An arginine, with leucines beside it, projects from a helix of the target, a DUF6950 family protein from Pasteurellaceae. That helix and a nearby loop form the site, and the binder is an 80-residue minibinder. All structures and binding effects here are computed, so they are presumably reasonable guesses rather than measurements.

Target sequence: MRYLDWEKRLVDVIERHQNQPFLLGTLDCCQFARNCLVALSIENIPEIPNYNSLRDALSVLRELGGISGVAQYLTGKQSVSVLKAKRGDLLMIKSDDPVFNYQALAICVGNVALATGKNGPVPVNRDKWLKCWEI

Starting binder: MKKYFTQEEADKLIDEFMAILLARGLDYLRKRVAAGTPFDSLELYDFFREKIPDASDEKFDQLFIYVSHKVAEKVEEVLQ

Co-folded model of the target and the binder:
Amino acid sequence: MRYLDWEKRLVDVIERHQNQPFLLGTLDCCQFARNCLVALSIENIPEIPNYNSLRDALSVLRELGGISGVAQYLTGKQSVSVLKAKRGDLLMIKSDDPVFNYQALAICVGNVALATGKNGPVPVNRDKWLKCWEI
Amino acid sequence: MKKYFTQEEADKLIDEFMAILLARGLDYLRKRVAAGTPFDSLELYDFFREKIPDASDEKFDQLFIYVSHKVAEKVEEVLQ
Repeated sequence: MRYLDWEKRLVDVIERHQNQPFLLGTLDCCQFARNCLVALSIENIPEIPNYNSLRDALSVLRELGGISGVAQYLTGKQSVSVLKAKRGDLLMIKSDDPVFNYQALAICVGNVALATGKNGPVPVNRDKWLKCWEI
Repeated sequence: MKKYFTQEEADKLIDEFMAILLARGLDYLRKRVAAGTPFDSLELYDFFREKIPDASDEKFDQLFIYVSHKVAEKVEEVLQ
């Protein structure tokens, strides 16, 4: 269930992430996605376990079951077809980073999704969308 | 990384890790690639960290990014 003004809240959180550098200690793609969910949903979104090194981040990822497992952990839901994706839904997308298994989290903003890039959110075209969680 | 760890040394360790993966069989690798996770990143991290324990975390993590790309390439090559 979402806040009544969830669209404004989502825009605000995305703007706060503009020009932020990539930070290893946050699983940047997953933390960005969580921050978006916290802004738009009235549900309690669990915190991602703490980490302060690349090895700790990889250990957390394995514990939660990969990027798809992080999404289920955050939402408490099973994935659905990306064809059902609407604005504010959580997506798993294909990335080019083998360290995180070529997968990342993103937020659907309509015709594109936004994922963390080197200097803030970057657009991700629909042909890269792999899984969807309805928020 | 050029003066601390040569490309030849990295390539040797990459080949050793590939031998471990190949020992698990091609069906194992096909399942990994189909799941979108050609290797276990934590397993690779620990394998390389054990072999070069003296590198700083920062230098090792930069090397690990490079090694991850190379292992992903080699897994794909083996399955062609």

The target's helix presents that arginine, Arg55, along with Leu54, Leu58 and Arg62, while its loop presents Pro98, Val99, Asn101 and Tyr102. Below, residues belong to the binder unless marked as the target's. Each candidate is built on the running best and compared with it, and only mutations that improve predicted binding are carried forward.

## Candidate 1: Tyr45

Tyr45, in helix 3, rests against target Leu54, Arg55 and Leu58. What does phenylalanine in place of Tyr45 do?

Prediction: Predicted binding is essentially unchanged, and the starting design remains the running best. Phenylalanine touches the same residues, suggesting that the hydroxyl adds little.

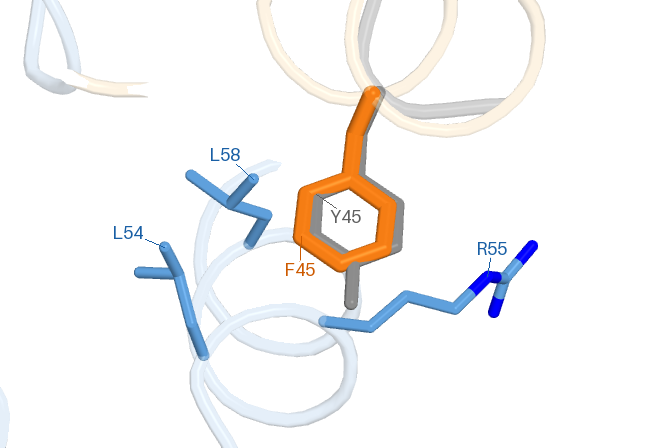
Phenylalanine (orange) in place of Tyr45 (gray), with target Leu54, Arg55 and Leu58 (blue). Throughout, dashed lines are the polar contacts of just the one model drawn; the text counts only contacts that most of the models share.

## Candidate 2: Asp61

Asp61, in helix 4, lies against target Leu54. How does glutamate in place of Asp61 fare?

Prediction: The modelled interaction gets stronger, and this becomes the running best. Glu61 has no consistent target contact, but His69 gains a hydrogen bond to target Tyr102. The benefit may be indirect, since contacts at position 61 do not explain it.

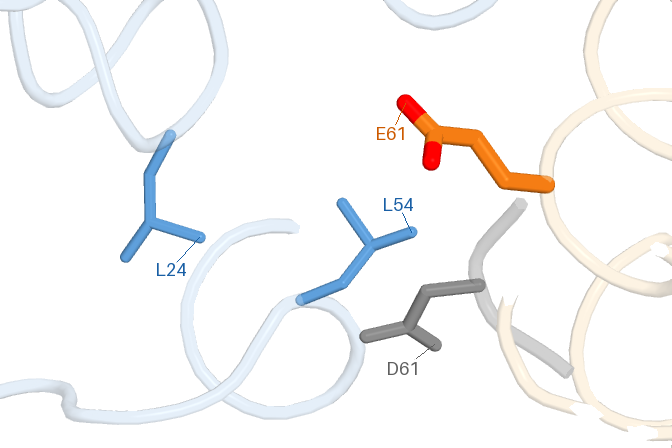
Glutamate in place of Asp61, with target Leu24 and Leu54.

## Candidate 3: Asp40 and Phe64

Loop residue Asp40 forms a salt bridge with target Arg62, while Phe64, in helix 4, nestles against target Leu54, Leu58 and Val99. What follows from glutamine in place of Asp40 plus tryptophan in place of Phe64?

Prediction: Predicted binding is much weaker, and the binder cannot be placed reliably on the target. Tryptophan may crowd the hydrophobic patch, and glutamine removes a charge, but their effects cannot be separated here.

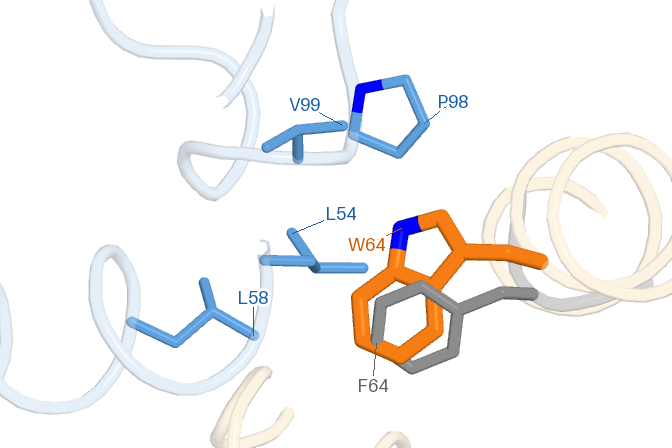
Tryptophan in place of Phe64, with target Leu54, Leu58, Pro98 and Val99.

## Candidate 4: Phe64

The Phe64 ring spans target Leu54, Leu58 and Val99. What happens with valine in place of Phe64?

Prediction: This mutation is predicted to be strongly deleterious. Valine reaches only target Leu54, and the His69 hydrogen bond disappears, although other contacts form along the target's loop. A small, branched side chain probably cannot cover this hydrophobic patch.

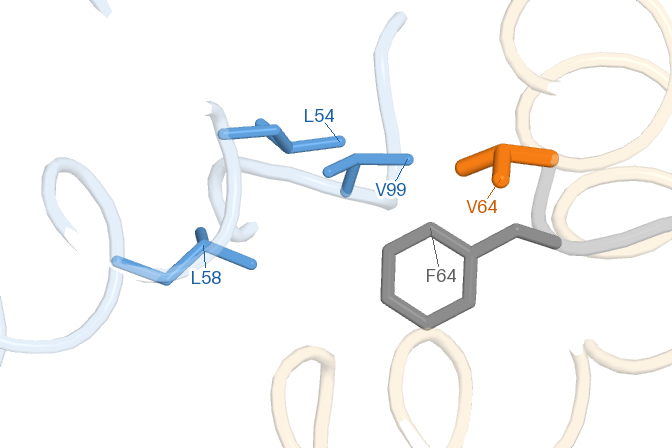
Valine in place of Phe64, with target Leu54, Leu58 and Val99.

## Candidate 5: Asp40

Asp40 pairs its negative charge with target Arg62. What is the effect of tyrosine in place of Asp40?

Prediction: The mutation is predicted to be neutral. Tyr40 finds no lasting partner, and nearby contacts rearrange, with the Gly36 backbone now hydrogen bonding to target Asn101. The salt bridge seems dispensable, or its loss is offset.

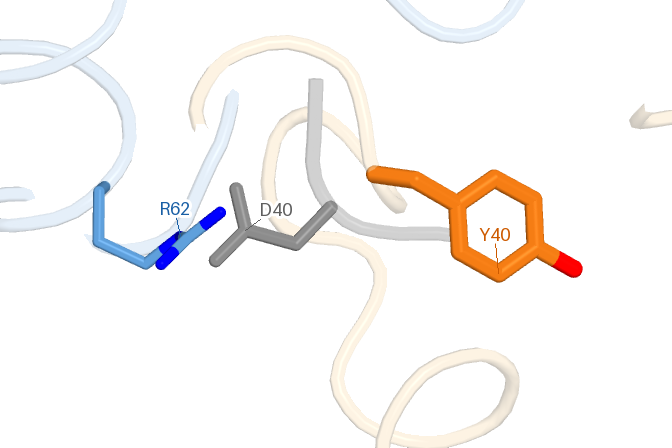
Tyrosine in place of Asp40, with target Arg62.

## Candidate 6: Phe39

Loop residue Phe39 only grazes target Pro98 and Asn101. How does tyrosine in place of Phe39 compare?

Prediction: Predicted binding stays about the same. Tyr39 makes a hydrogen bond to the backbone of target Pro98, which may merely repay the cost of displacing water.

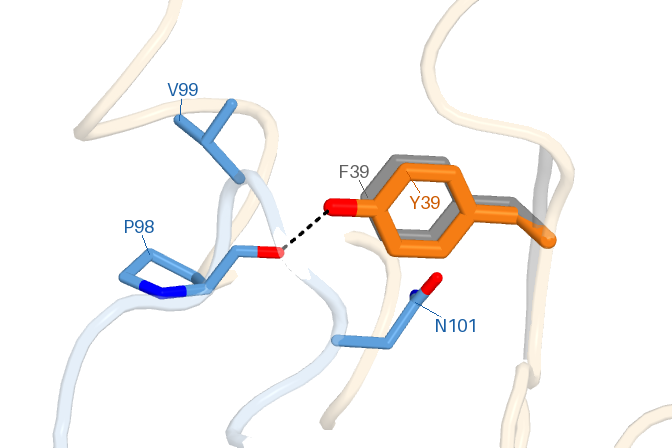
Tyrosine in place of Phe39, with target Pro98, Val99 and Asn101.

## Candidate 7: Pro38 and His69

Loop residue Pro38 brushes target Asn101. His69, in helix 4, contacts target Pro98 and Tyr102, hydrogen bonding to the latter. What comes of asparagine in place of Pro38 plus tyrosine in place of His69?

Prediction: The modelled interaction gets much weaker. Asn38 still brushes target Asn101, while Tyr69 touches only target Tyr102 and lacks the hydrogen bond. A poorly fitting ring or a loop loosened without proline could be responsible; neither mutation is isolated.

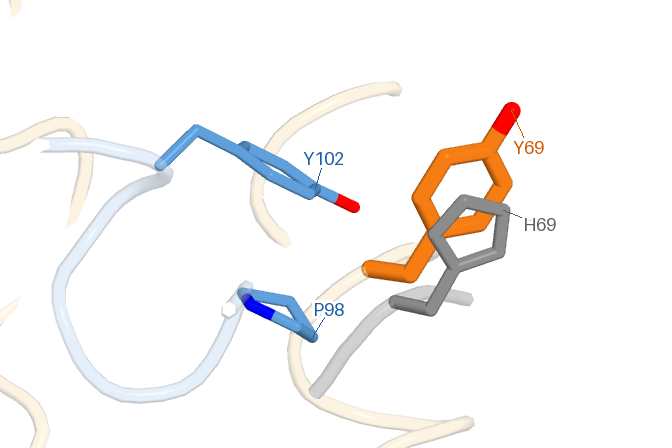
Tyrosine in place of His69, with target Pro98 and Tyr102.

## Candidate 8: Asp40 and Ser68

Asp40 pairs with target Arg62, and Ser68, in helix 4, sits against target Pro98 and Val99. What about tyrosine in place of Asp40 with glycine in place of Ser68?

Prediction: Predicted binding is reduced. Tyr40 again lacks a stable partner, and Gly68 only skims target Pro98 and Tyr102. Because Tyr40 alone is neutral, glycine is the likelier cause, perhaps through lost packing and a less stable helix.

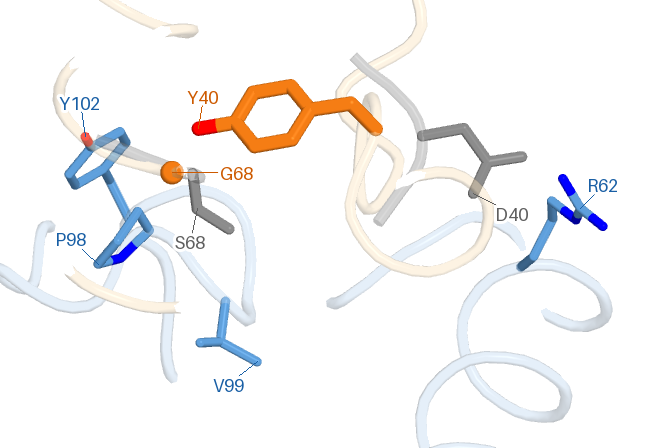
Glycine in place of Ser68 and tyrosine in place of Asp40, with target Arg62, Pro98, Val99 and Tyr102.

## Candidate 9: Ile65

Ile65, in helix 4, makes glancing contact with target Pro98 and Val99. What does leucine in place of Ile65 do?

Prediction: The modelled interaction holds steady. Leu65 settles against target Pro98 and Glu61 against target Leu54, but these similarly sized hydrophobic side chains, leucine and isoleucine, appear interchangeable here.

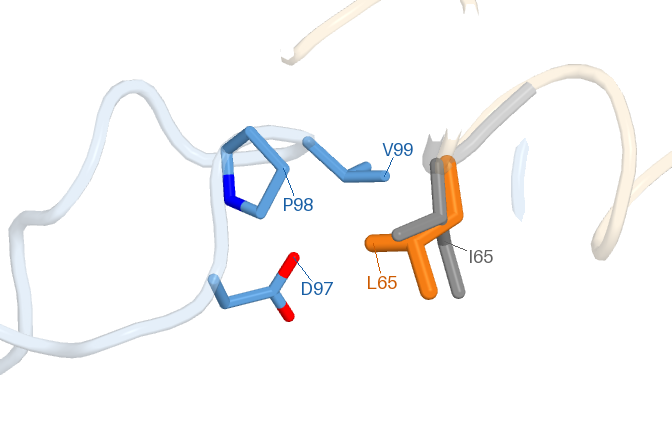
Leucine in place of Ile65, with target Asp97, Pro98 and Val99.

## Candidate 10: His69

His69 leans on target Pro98 and Tyr102 and hydrogen bonds to that tyrosine. How does valine in place of His69 fare?

Prediction: Predicted binding is sharply reduced, and no trustworthy bound arrangement emerges. Valine offers neither a flat ring nor a polar group. Together with candidate 7, this suggests that histidine's particular shape and hydrogen bonding suit the target's loop.

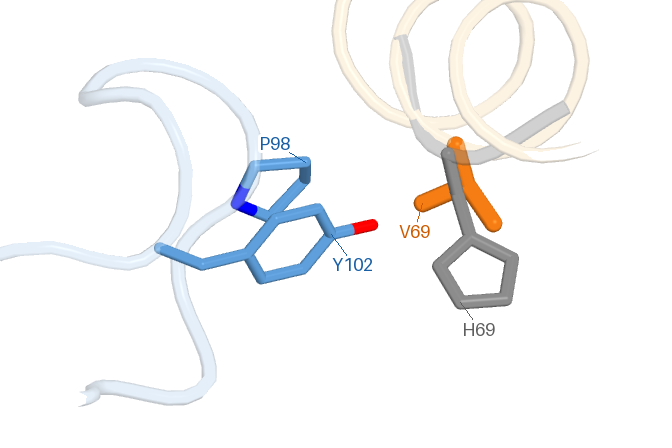
Valine in place of His69, with target Pro98 and Tyr102.

## Candidate 11: Asp40

The running best still has the salt bridge from Asp40 to target Arg62. What happens with tryptophan in place of Asp40?

Prediction: Little changes in predicted binding. Trp40 has no persistent target contact, while Pro38 reaches target Leu61 and the Phe39 backbone hydrogen bonds to target Arg62. As with tyrosine, the binder's loop seems to adjust, trading some contacts for others.

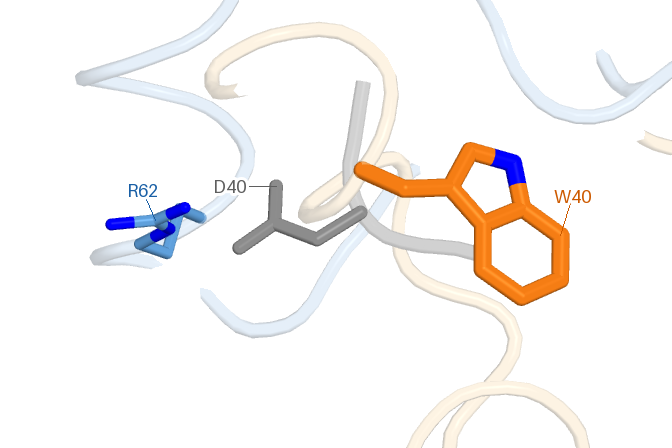
Tryptophan in place of Asp40, with target Arg62.

## Candidate 12: Tyr45 and Pro53

Tyr45 touches target Leu54, Arg55 and Leu58, whereas loop residue Pro53 has no regular target contact. What results from phenylalanine in place of Tyr45 plus glycine in place of Pro53?

Prediction: Predicted binding is stronger, and both mutations join the running best. Phe45 keeps the same partners, Gly53 still has none, and Glu61 now touches target Leu54. Phe45 alone is neutral in the starting design, so added loop flexibility may be helping, but glycine is not tested separately.

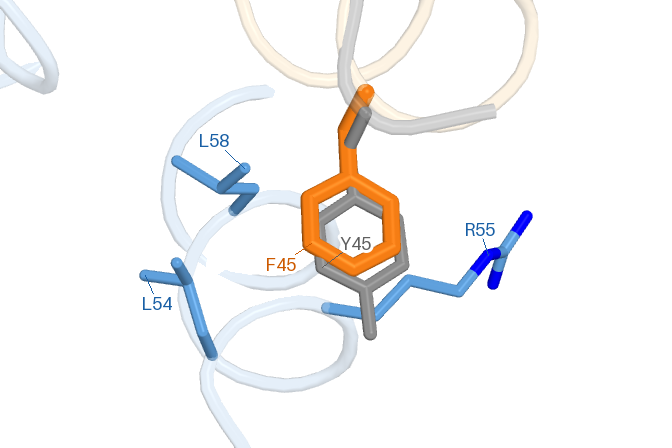
Phenylalanine in place of Tyr45, with target Leu54, Arg55 and Leu58.

## Candidate 13: Arg49

Arg49, in helix 3, makes no sustained contact with the target. What is the effect of glutamate in place of Arg49?

Prediction: Predicted binding is greatly improved, making this the running best. Glu49 forms a salt bridge with target Arg55, and the binder shifts. Asp40 leaves target Arg62 to hydrogen bond with target Asn101, while Pro38 and Phe39 settle on target Tyr102 and Pro98, respectively. Reversing the charge probably turns repulsion from the target's arginines into attraction.

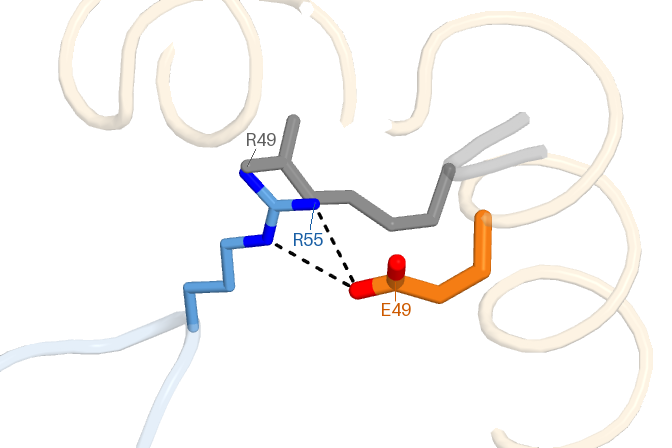
Glutamate in place of Arg49, with target Arg55 and the earlier binder superimposed on this candidate's pose.

## Candidate 14: Pro38

Pro38 now rests on target Tyr102. How does asparagine in place of Pro38 compare?

Prediction: This mutation is predicted to be neutral. Asn38 keeps that contact, so proline seems unnecessary. This points toward Tyr69 as the problem in candidate 7, although the binder has since moved.

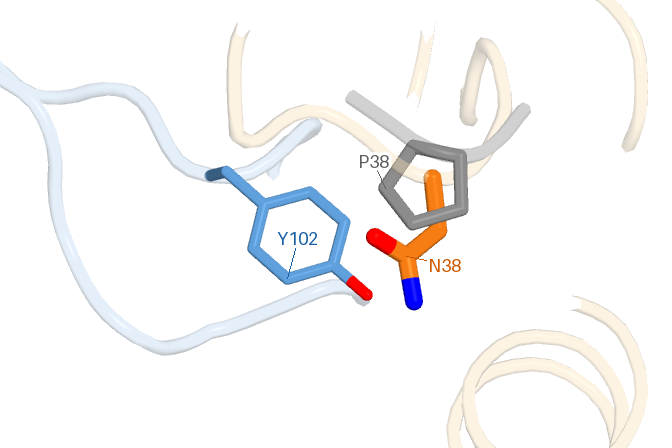
Asparagine in place of Pro38, with target Tyr102.

## Candidate 15: Glu49

Glu49 pairs with target Arg55. What does aspartate in place of Glu49 do?

Prediction: Predicted binding is effectively unchanged, so glutamate stays. The shorter Asp49 forms a salt bridge with target Arg62 instead. Negative charge here appears to matter more than which arginine it meets.

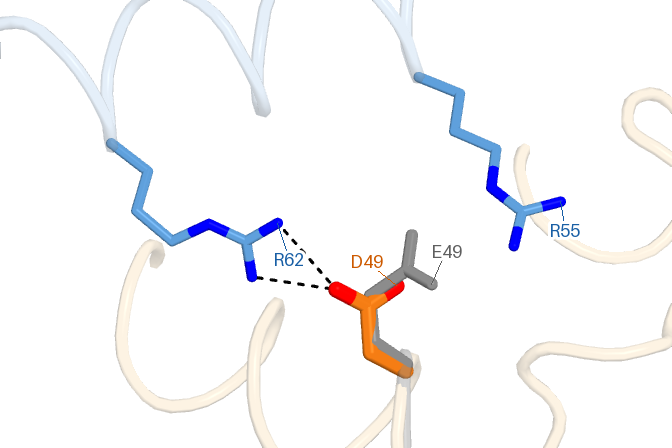
Aspartate in place of Glu49, with target Arg55 and Arg62.

## Candidate 16: Glu61

Glu61 now lies against target Leu54 and Arg55, hydrogen bonding to their backbones and to target Ser53. What follows from glutamine in place of Glu61?

Prediction: The modelled interaction is about as strong as before. Gln61 retains only the packing against target Leu54, which Phe64 now also touches. The lost hydrogen bonds may contribute little, or the new packing may compensate.

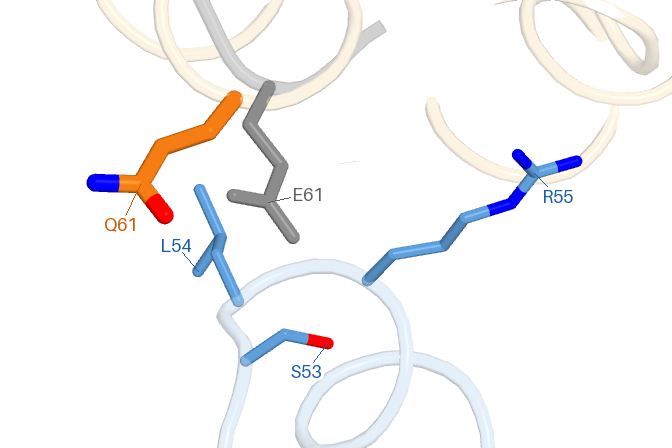
Glutamine in place of Glu61, with target Ser53, Leu54 and Arg55.

## Candidate 17: Phe60

Phe60, in helix 4, lies alongside target Arg55. How does tyrosine in place of Phe60 fare?

Prediction: No clear change in binding is predicted. Tyr60 preserves the contact, so either ring seems to serve, even though Ala55 and Asp57 lose their polar links to target Arg55.

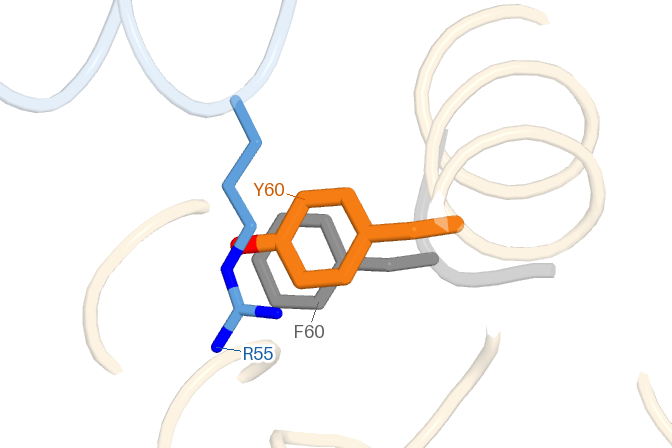
Tyrosine in place of Phe60, with target Arg55.

## The overall best design

Candidate 13 is the overall best, with much stronger predicted binding than the start. It carries phenylalanine in place of Tyr45, glutamate in place of Arg49, glycine in place of Pro53 and glutamate in place of Asp61, and its interface is modelled with confidence.

Final binder: MKKYFTQEEADKLIDEFMAILLARGLDYLRKRVAAGTPFDSLELFDFFEEKIGDASDEKFEQLFIYVSHKVAEKVEEVLQ

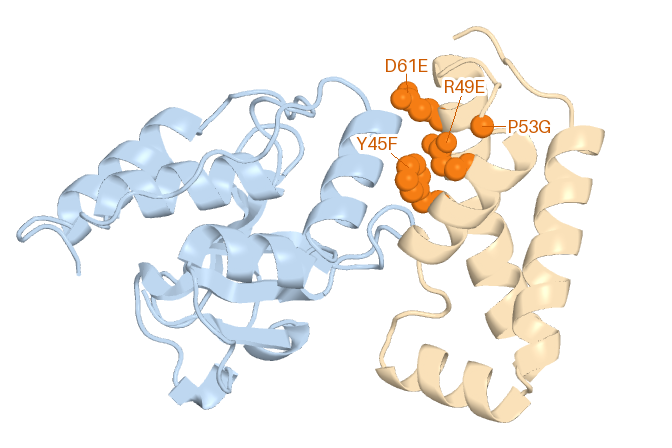
The whole final complex, with the target pale blue, the binder pale orange and side chains that differ from the start as orange spheres.

## What this target wants

The predictions favor acidic side chains facing the target's arginines, especially glutamate or aspartate at position 49. In the final model, Glu49 and Asp57 pair with target Arg55, and Asp46 with target Arg62. Phe60, Glu61 and the backbones of Gly53 and Ala55 also surround target Arg55.

They also favor aromatic cover for the hydrophobic patch, with Phe64 on target Leu58 and Val99 and a ring at position 45 along the target's helix. Against the target's loop, they favor keeping His69 and Ser68, while Ser41, never varied, supplies hydrogen bonds. Positions 38, 39, 40, 60 and 65 tolerate the single mutations tried.

The predictions argue against arginine at position 49 and valine at 64 or 69. Less certainly, because each appears only in a paired mutation, they also disfavor tryptophan at 64, glycine at 68 and tyrosine at 69.